# Fitting an antibody to a helical patch on a Neisseria DciA family protein

This site on a Neisseria DciA family protein poses a mixed chemical problem. Methionine, isoleucine and proline offer greasy surface on its helices and loops, but they lie beside lysine, arginine and small polar groups. A binder has to cover the former without stranding the latter away from water.

Target sequence: MDAAVKKLLPANLHPHFQTACIEDGRLVLLAANNMAASRLKMIAPSVLPQLAGLDASIRSVSVRLVPKPEKPPKTNTLHLSKAALESFDSAAAKLEERHPELAEALEELVRKYGA

Starting antibody Fv: VH: DVQLQESGPSLVKPSQTLSLTCSVTGDSVEEHIWSWIRKFPGNRLEYMGYVDDDGGPFYNPSLKSRISITRDTSKNQYYLDLNSVTTEDTATYYCANIPRGYWGQGTLVTVSA VL: DIVLTQSPATLSVTPGNSVSLSCRASQSVERYLHWYQQKSHESPRLLIKAANILASGIPSRFSGSGSGTDFTLSINSVETEDFGMYFCQQIYDDHLTFGGGTKLEIK

Backbone model:
Amino acid sequence: MDAAVKKLLPANLHPHFQTACIEDGRLVLLAANNMAASRLKMIAPSVLPQLAGLDASIRSVSVRLVPKPEKPPKTNTLHLSKAALESFDSAAAKLEERHPELAEALEELVRKYGA
Amino acid sequence: DVQLQESGPSLVKPSQTLSLTCSVTGDSVEEHIWSWIRKFPGNRLEYMGYVDDDGGPFYNPSLKSRISITRDTSKNQYYLDLNSVTTEDTATYYCANIPRGYWGQGTLVTVSA
Amino acid sequence: DIVLTQSPATLSVTPGNSVSLSCRASQSVERYLHWYQQKSHESPRLLIKAANILASGIPSRFSGSGSGTDFTLSINSVETEDFGMYFCQQIYDDHLTFGGGTKLEIK
């Protein structure tokens, strides 16, 4: 059910909602944040006929904002943005002649956390 | 059966705040997404923003410093406030429920000294 | 911003003939594109939802197709009440945007 519903909704929203159930003809979607909830409320009614094709009992869509998902416990794993990774790569290149050990450390950081 | 009706001044002076009301009948502003759109002379449409069923707004980034969209659930109304208007804000303003295709009839607001 | 480019700007047609109006998006909006009709001194009227879903009360001579960046509104056997402006609108992004419009006029 969730995969079929997601095919009818924008791909970039798929990580930010889940299909919960059908309750009294309402397809209940659980949104992870306000932006996803608002976009789903804007979009889902326009594809309601296709959603009803998945299950004939679906007559409307209800979007519910859930409490903020529990974050994983903080670990010592560092997450770096693409901009930060690019900055480290540039710094490593500038340091290579005078500080090769530092340049290598920065290059290894970029390699380890590079997308 | 759902009807939206814009109301407010038809003439506003530059630098003032343009304030419009949308009155909704046949549905509740506590449900769905409620939008403001304007049409400039020359037929260009611009989406201004919305207020959702939780009262959370979205604003067009080009208007973000000047715009506020709010609602009053007891009156079943929602509002547009556009600050510091110039003659370039002269347009026909519409309230709408975009997902369901309901639009008000529009109100022309002229910004002139 | 997602820019929607409509073509042609003006389309002259004799009633009874069929026409197609184009809307091109600057980036993919998947299927989340609406079509509107607006006649002089009237509000926009929703014709097509999500690229190809006919809105309630709209005659079946209207149809939509396309996905991604290229979309078409087709009117089979144009009638005299169909003359006016036609706009596409994407609802893919919270910053909804409209195309510049196509004027459908009598030839």

All structures and outcomes here were computed, not measured. Antibody residues carry HC or LC for the heavy or light chain, each numbered sequentially, and unprefixed residues belong to the target. Each variant was built on the running best and compared with it.

## 1. HC D54→H, LC A50→F, LC D93→N

HC D54 formed a salt bridge with K41, LC A50 grazed S46 and V47, and LC D93 grazed R39. The modelled interface deteriorated sharply, leaving no reliable pose. Removing two acids near basic residues could have hurt, as could crowding the helix with phenylalanine.

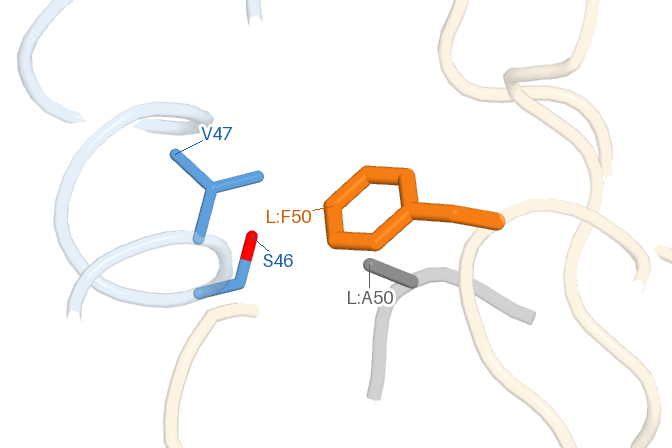
LC A50→F near S46 and V47, with the old side chain gray, the new one orange and target residues blue. Each close-up shows one of several predicted models, with close polar atoms joined by dashes; the text follows the consensus of the predictions, so the two can differ.

## 2. HC P99→L, LC Y32→E, LC Y92→F

HC P99 rested on M42 and P45. LC Y32 packed against L9, P10 and I43 and hydrogen-bonded to the L8 and L9 backbone. LC Y92 covered P10, with a backbone hydrogen bond to R39.

The combination was computed to be strongly unfavorable and could not be placed confidently. A carboxylate on a nonpolar patch is one plausible cause.

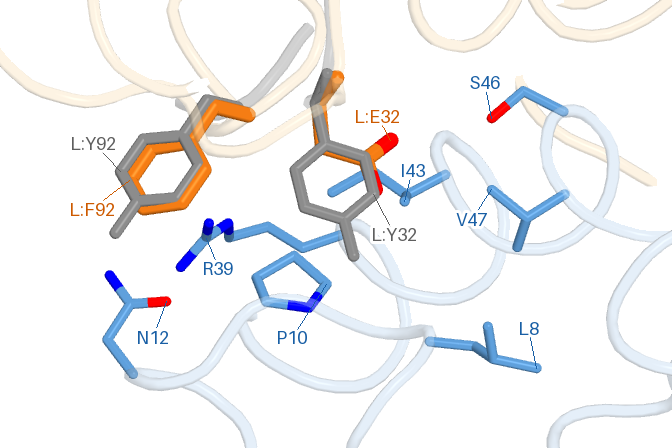
LC Y32→E and LC Y92→F near P10, R39 and I43, with the variant laid onto the earlier pose.

## 3. HC I33→V, HC I98→E, LC Y92→V

HC I33 touched S38, K41 and M42, HC I98 lay against M42, and LC Y92 met P10 and R39. Here the modelled interface deteriorated badly, and its geometry was uncertain. Glutamate beside methionine may have been costly to bury, while both valines offered less packing surface.

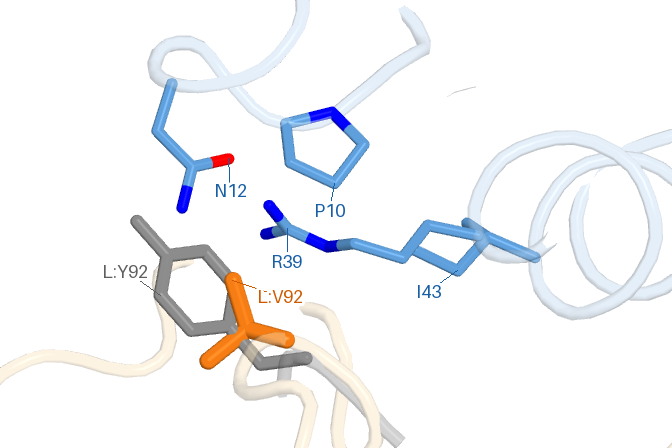
LC Y92→V near P10, N12, R39 and I43.

## 4. LC K49→R, LC I91→L, LC L96→M

LC K49, in the framework, leaned on S46. LC I91 contacted M42 and I43, and LC L96 contacted M42. These conservative replacements were computed to be unfavorable.

LC R49 and LC M96 kept the same partners. LC L91 retained I43 and gained a backbone hydrogen bond to R39, but lost M42, suggesting that shape mattered even between isomers.

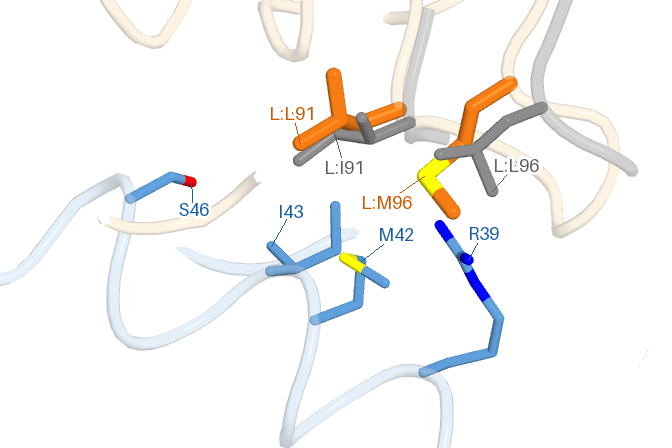
LC I91→L and LC L96→M near R39, M42 and I43.

## 5. LC A50→Y, LC I91→F, LC L96→S

LC A50 lay just within reach of S46 and V47, while LC I91 and LC L96 flanked M42, the former also touching I43. The result was computed to be very unfavorable, with no dependable pose. Two new rings may have overfilled the space while serine withdrew nonpolar cover.

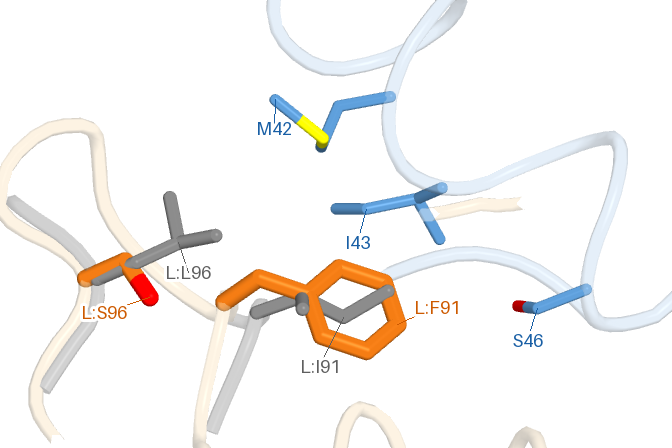
LC I91→F and LC L96→S near M42, I43 and S46, with the variant laid onto the earlier pose.

## 6. HC G56→N, HC R100→Y, LC R31→Q

Neither HC G56 nor HC R100 had a consistent partner, and LC R31 brushed L8, V47 and Q50. The modelled interface improved, making this the running best.

HC Y100 now packed on P45, HC N56 had no stable contact, and LC Q31 kept the same light touches. Aromatic rings pair well with proline, which may explain the gain, though shedding two positive charges could also have helped.

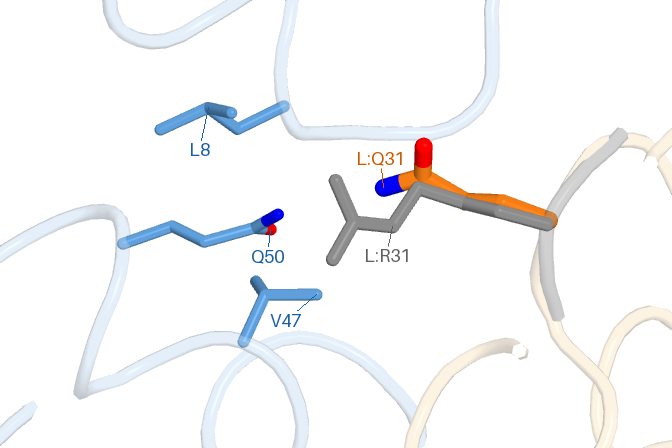
LC R31→Q near L8, V47 and Q50.

## 7. HC P99→Y, LC I91→N, LC L96→I

HC P99 spanned M42 and P45, LC I91 now touched only I43, and LC L96 met M42. A large deterioration followed in the modelled interface, and no trustworthy pose emerged. Added bulk, a polar amide and altered branching may together have spoiled the fit around M42 and I43.

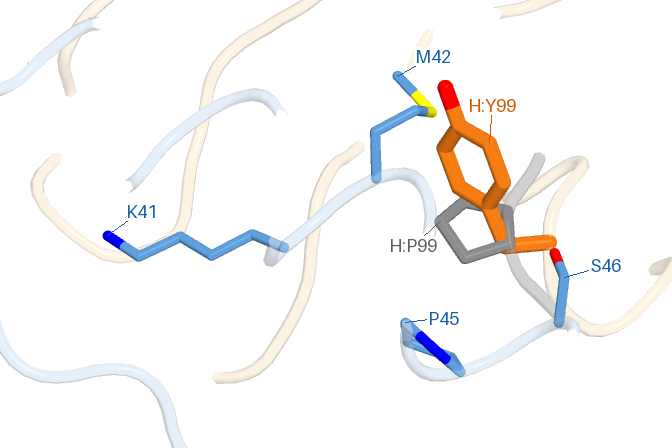
HC P99→Y near M42 and P45, with the variant laid onto the earlier pose.

## 8. HC I33→V, LC I91→T, LC D94→E

HC I33 packed against K41 and M42, LC I91 against I43, and LC D94 skimmed S38 and R39. The variant was computed to be roughly neutral and was not kept.

HC V33 held both partners, LC T91 touched M42 instead, and LC E94 skimmed M35 and S38. Valine and threonine share isoleucine's beta branching, which perhaps preserved the fit. HC I33→V therefore seemed unlikely to explain variant 3 alone.

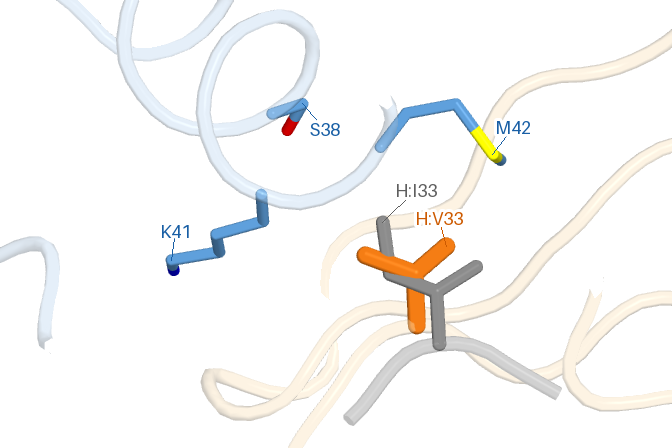
HC I33→V near S38, K41 and M42.

## 9. HC Y50→L, LC Y32→F, LC D94→P

HC Y50 sat against M42, and LC D94 had only glancing contact with S38 and R39. LC Y32 combined its ring packing with hydrogen bonds to the L8 and L9 backbone. This set was computed to be favorable and became the running best.

LC F32 lost those bonds but kept L9, P10 and I43, so the ring apparently mattered more than the hydroxyl. LC P94 gained packing on M35 and R39 and may have stiffened its loop, perhaps outweighing the faint hold of HC L50 on M42.

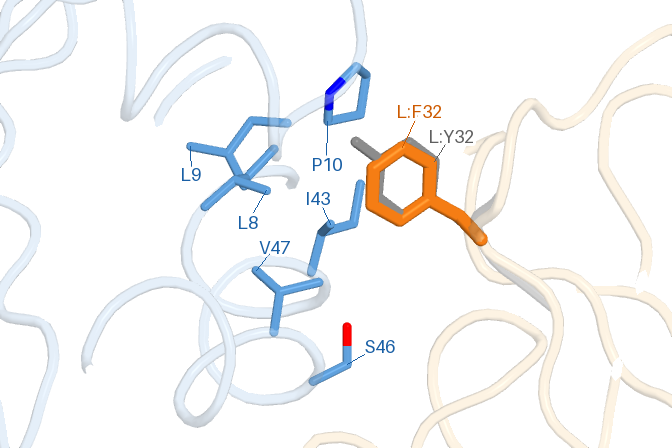
LC Y32→F near L8, L9, P10 and I43.

## 10. HC E30→A, HC L50→Y, HC P57→L

HC E30 and HC P57 had no regular target contact, and HC L50 scarcely reached M42. The modelled interface improved, and all three replacements were carried forward.

The restored HC Y50 packed on S38 and M42. HC D52 gained a hydrogen bond to S38, plus packing and a salt bridge with K41. Tyrosine probably filled the space better, although HC A30 and HC L57, still without contacts, could have helped indirectly.

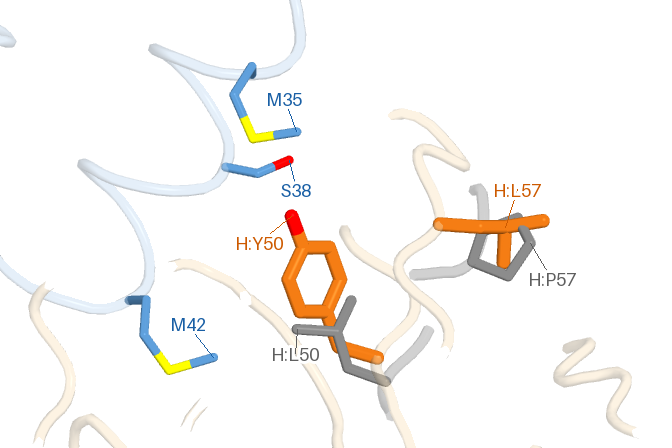
HC L50→Y and HC P57→L, shown with M35, S38 and M42.

## 11. HC D52→N, HC D54→Y, LC I91→V

Both aspartates formed salt bridges with K41, HC D52 also bonded to S38, and LC I91 packed on M42 and I43. The change was computed to be unfavorable.

HC N52 kept only the S38 bond, and LC V91 hardly reached its partners. HC Y54 packed on L65 and hydrogen-bonded to its backbone, but this apparently could not offset two lost salt bridges and looser packing.

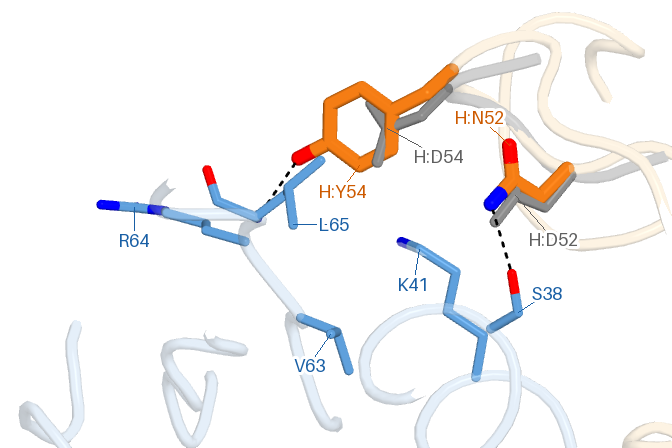
HC D54→Y and HC D52→N near S38, K41 and L65, with the old binder laid onto the new pose.

## 12. HC P99→A, HC Y100→N, LC I91→L

HC P99 and HC Y100 both covered P45, HC P99 also met M42, and LC I91 touched M42 and I43. With these replaced, the modelled interface deteriorated.

HC A99 kept only M42, HC N100 just brushed P45, and LC L91 again lost M42. HC D52 also let go of K41. Uncovering P45 likely contributed, and new LC contacts with L8 and A11 did not compensate.

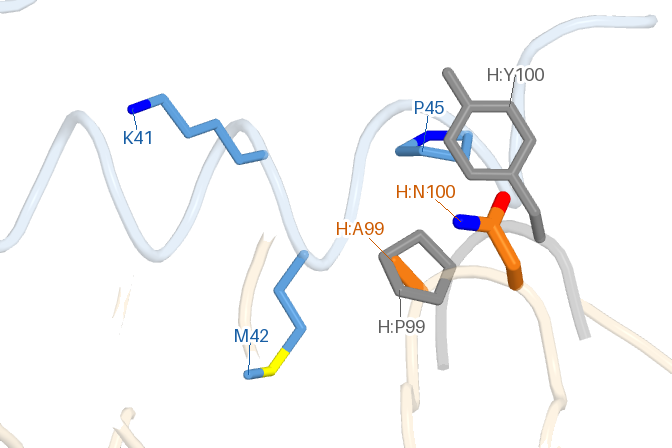
HC P99→A and HC Y100→N near K41, M42 and P45.

## 13. HC Y50→F, HC N56→I, LC I91→M

HC Y50 packed on S38 and M42, and LC I91 on M42 and I43. HC N56 by now touched and hydrogen-bonded to N34. The trio was computed to be unfavorable.

All three kept their packing partners, but HC I56 could not make the hydrogen bond. Contacts of HC I33 with K41 and LC I53 with P49 also disappeared. These small losses may have added up.

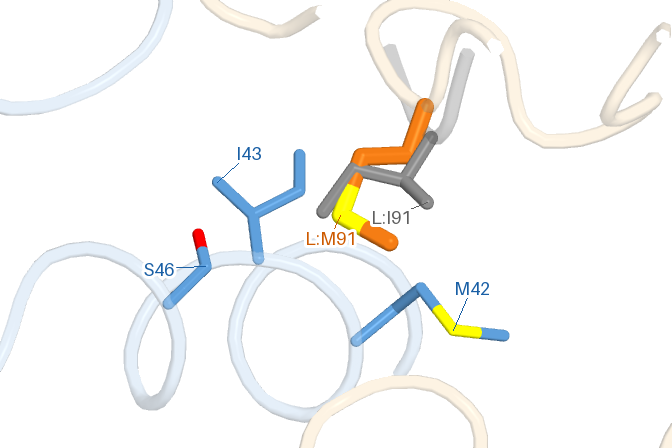
LC I91→M near M42, I43 and S46.

## 14. HC S35→L, HC P99→G, LC Y92→D

HC S35 grazed M42, and HC P99 packed on M42 and P45. LC Y92 covered P10 and hydrogen-bonded to N12 and, through its backbone, to R39. The modelled interface deteriorated severely.

HC L35 still only grazed M42, HC G99 kept faint contacts, and LC D92 bonded to N12 and R39 but left P10. HC I98 lost M42 and HC D52 lost K41, although HC F58 gained N34, M35 and S38. Lost nonpolar packing and a more flexible HC loop were plausible causes.

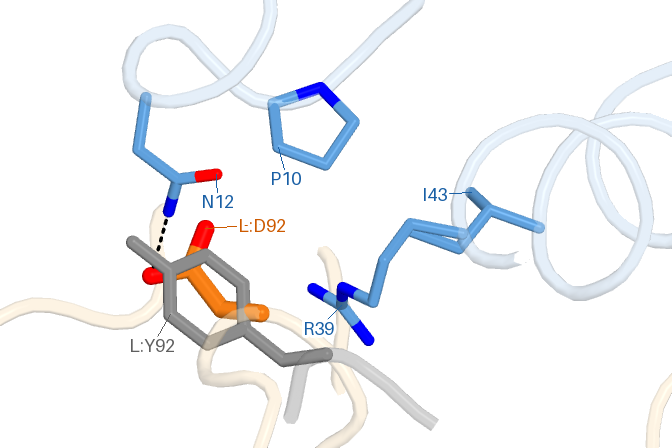
LC Y92→D near P10, N12, R39 and I43.

## 15. LC L54→R, LC Y92→F, LC H95→P

LC L54 and LC H95 had no lasting target contact, while LC Y92 engaged P10, N12 and R39. The modelled interface was essentially unchanged, so the running best stood.

LC R54 and LC P95 found no partners. LC F92 kept P10 and R39 but lost N12. LC D93 gained a salt bridge with R39, perhaps balancing the loss of M42 by LC I91 and of M35 by LC P94. The tyrosine hydroxyl appeared dispensable in this setting.

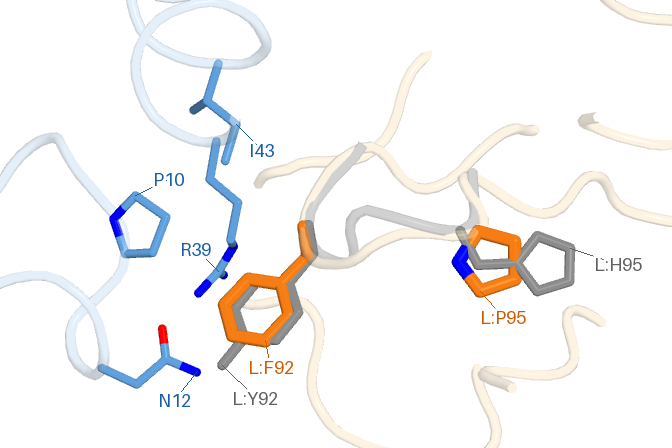
LC Y92→F and LC H95→P, shown with P10, N12, R39 and I43.

## The overall best and what this target wants

Variant 10 was the overall best, with a confidently modelled interface computed to be far more favorable than the start. It carried HC E30→A, G56→N, P57→L and R100→Y, and LC R31→Q, Y32→F and D94→P.

Final sequence: VH: DVQLQESGPSLVKPSQTLSLTCSVTGDSVAEHIWSWIRKFPGNRLEYMGYVDDDGNLFYNPSLKSRISITRDTSKNQYYLDLNSVTTEDTATYYCANIPYGYWGQGTLVTVSA VL: DIVLTQSPATLSVTPGNSVSLSCRASQSVEQFLHWYQQKSHESPRLLIKAANILASGIPSRFSGSGSGTDFTLSINSVETEDFGMYFCQQIYDPHLTFGGGTKLEIK

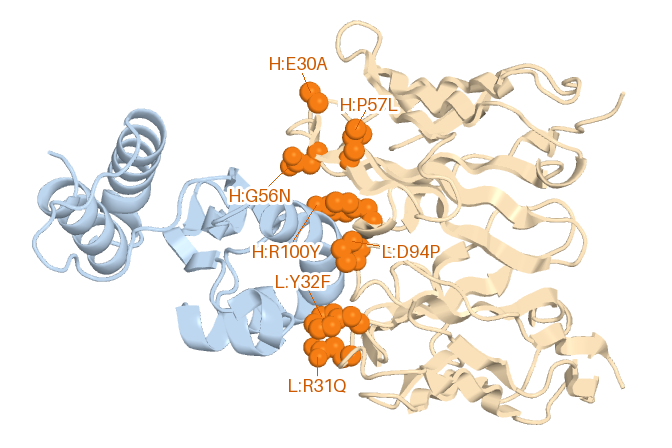
The final complex, with the target pale blue, the binder pale orange and side chains that differ from the start as orange spheres.

Because replacements came in threes, individual preferences remain inferences. The predictions favor a close nonpolar fit around M42 from HC I33, Y50, I98 and P99 and LC I91 and L96, with HC P99 and Y100 covering P45. Every variant that replaced HC P99 fared worse, and at LC 91 only the one with threonine held level.

Around P10 they favor aromatic rings at LC 32 and 92, with hydroxyls apparently optional, and beside M35 and R39 a proline at LC 94. The polar edge suits aspartates at HC 52, 53 and 54 facing K41, and an amide at HC 56 facing N34.

The predictions argue against removing those acids, putting charge on the nonpolar patches, placing large rings at LC 50, LC 91 or HC 99, and trading close packing for an extra hydrogen bond.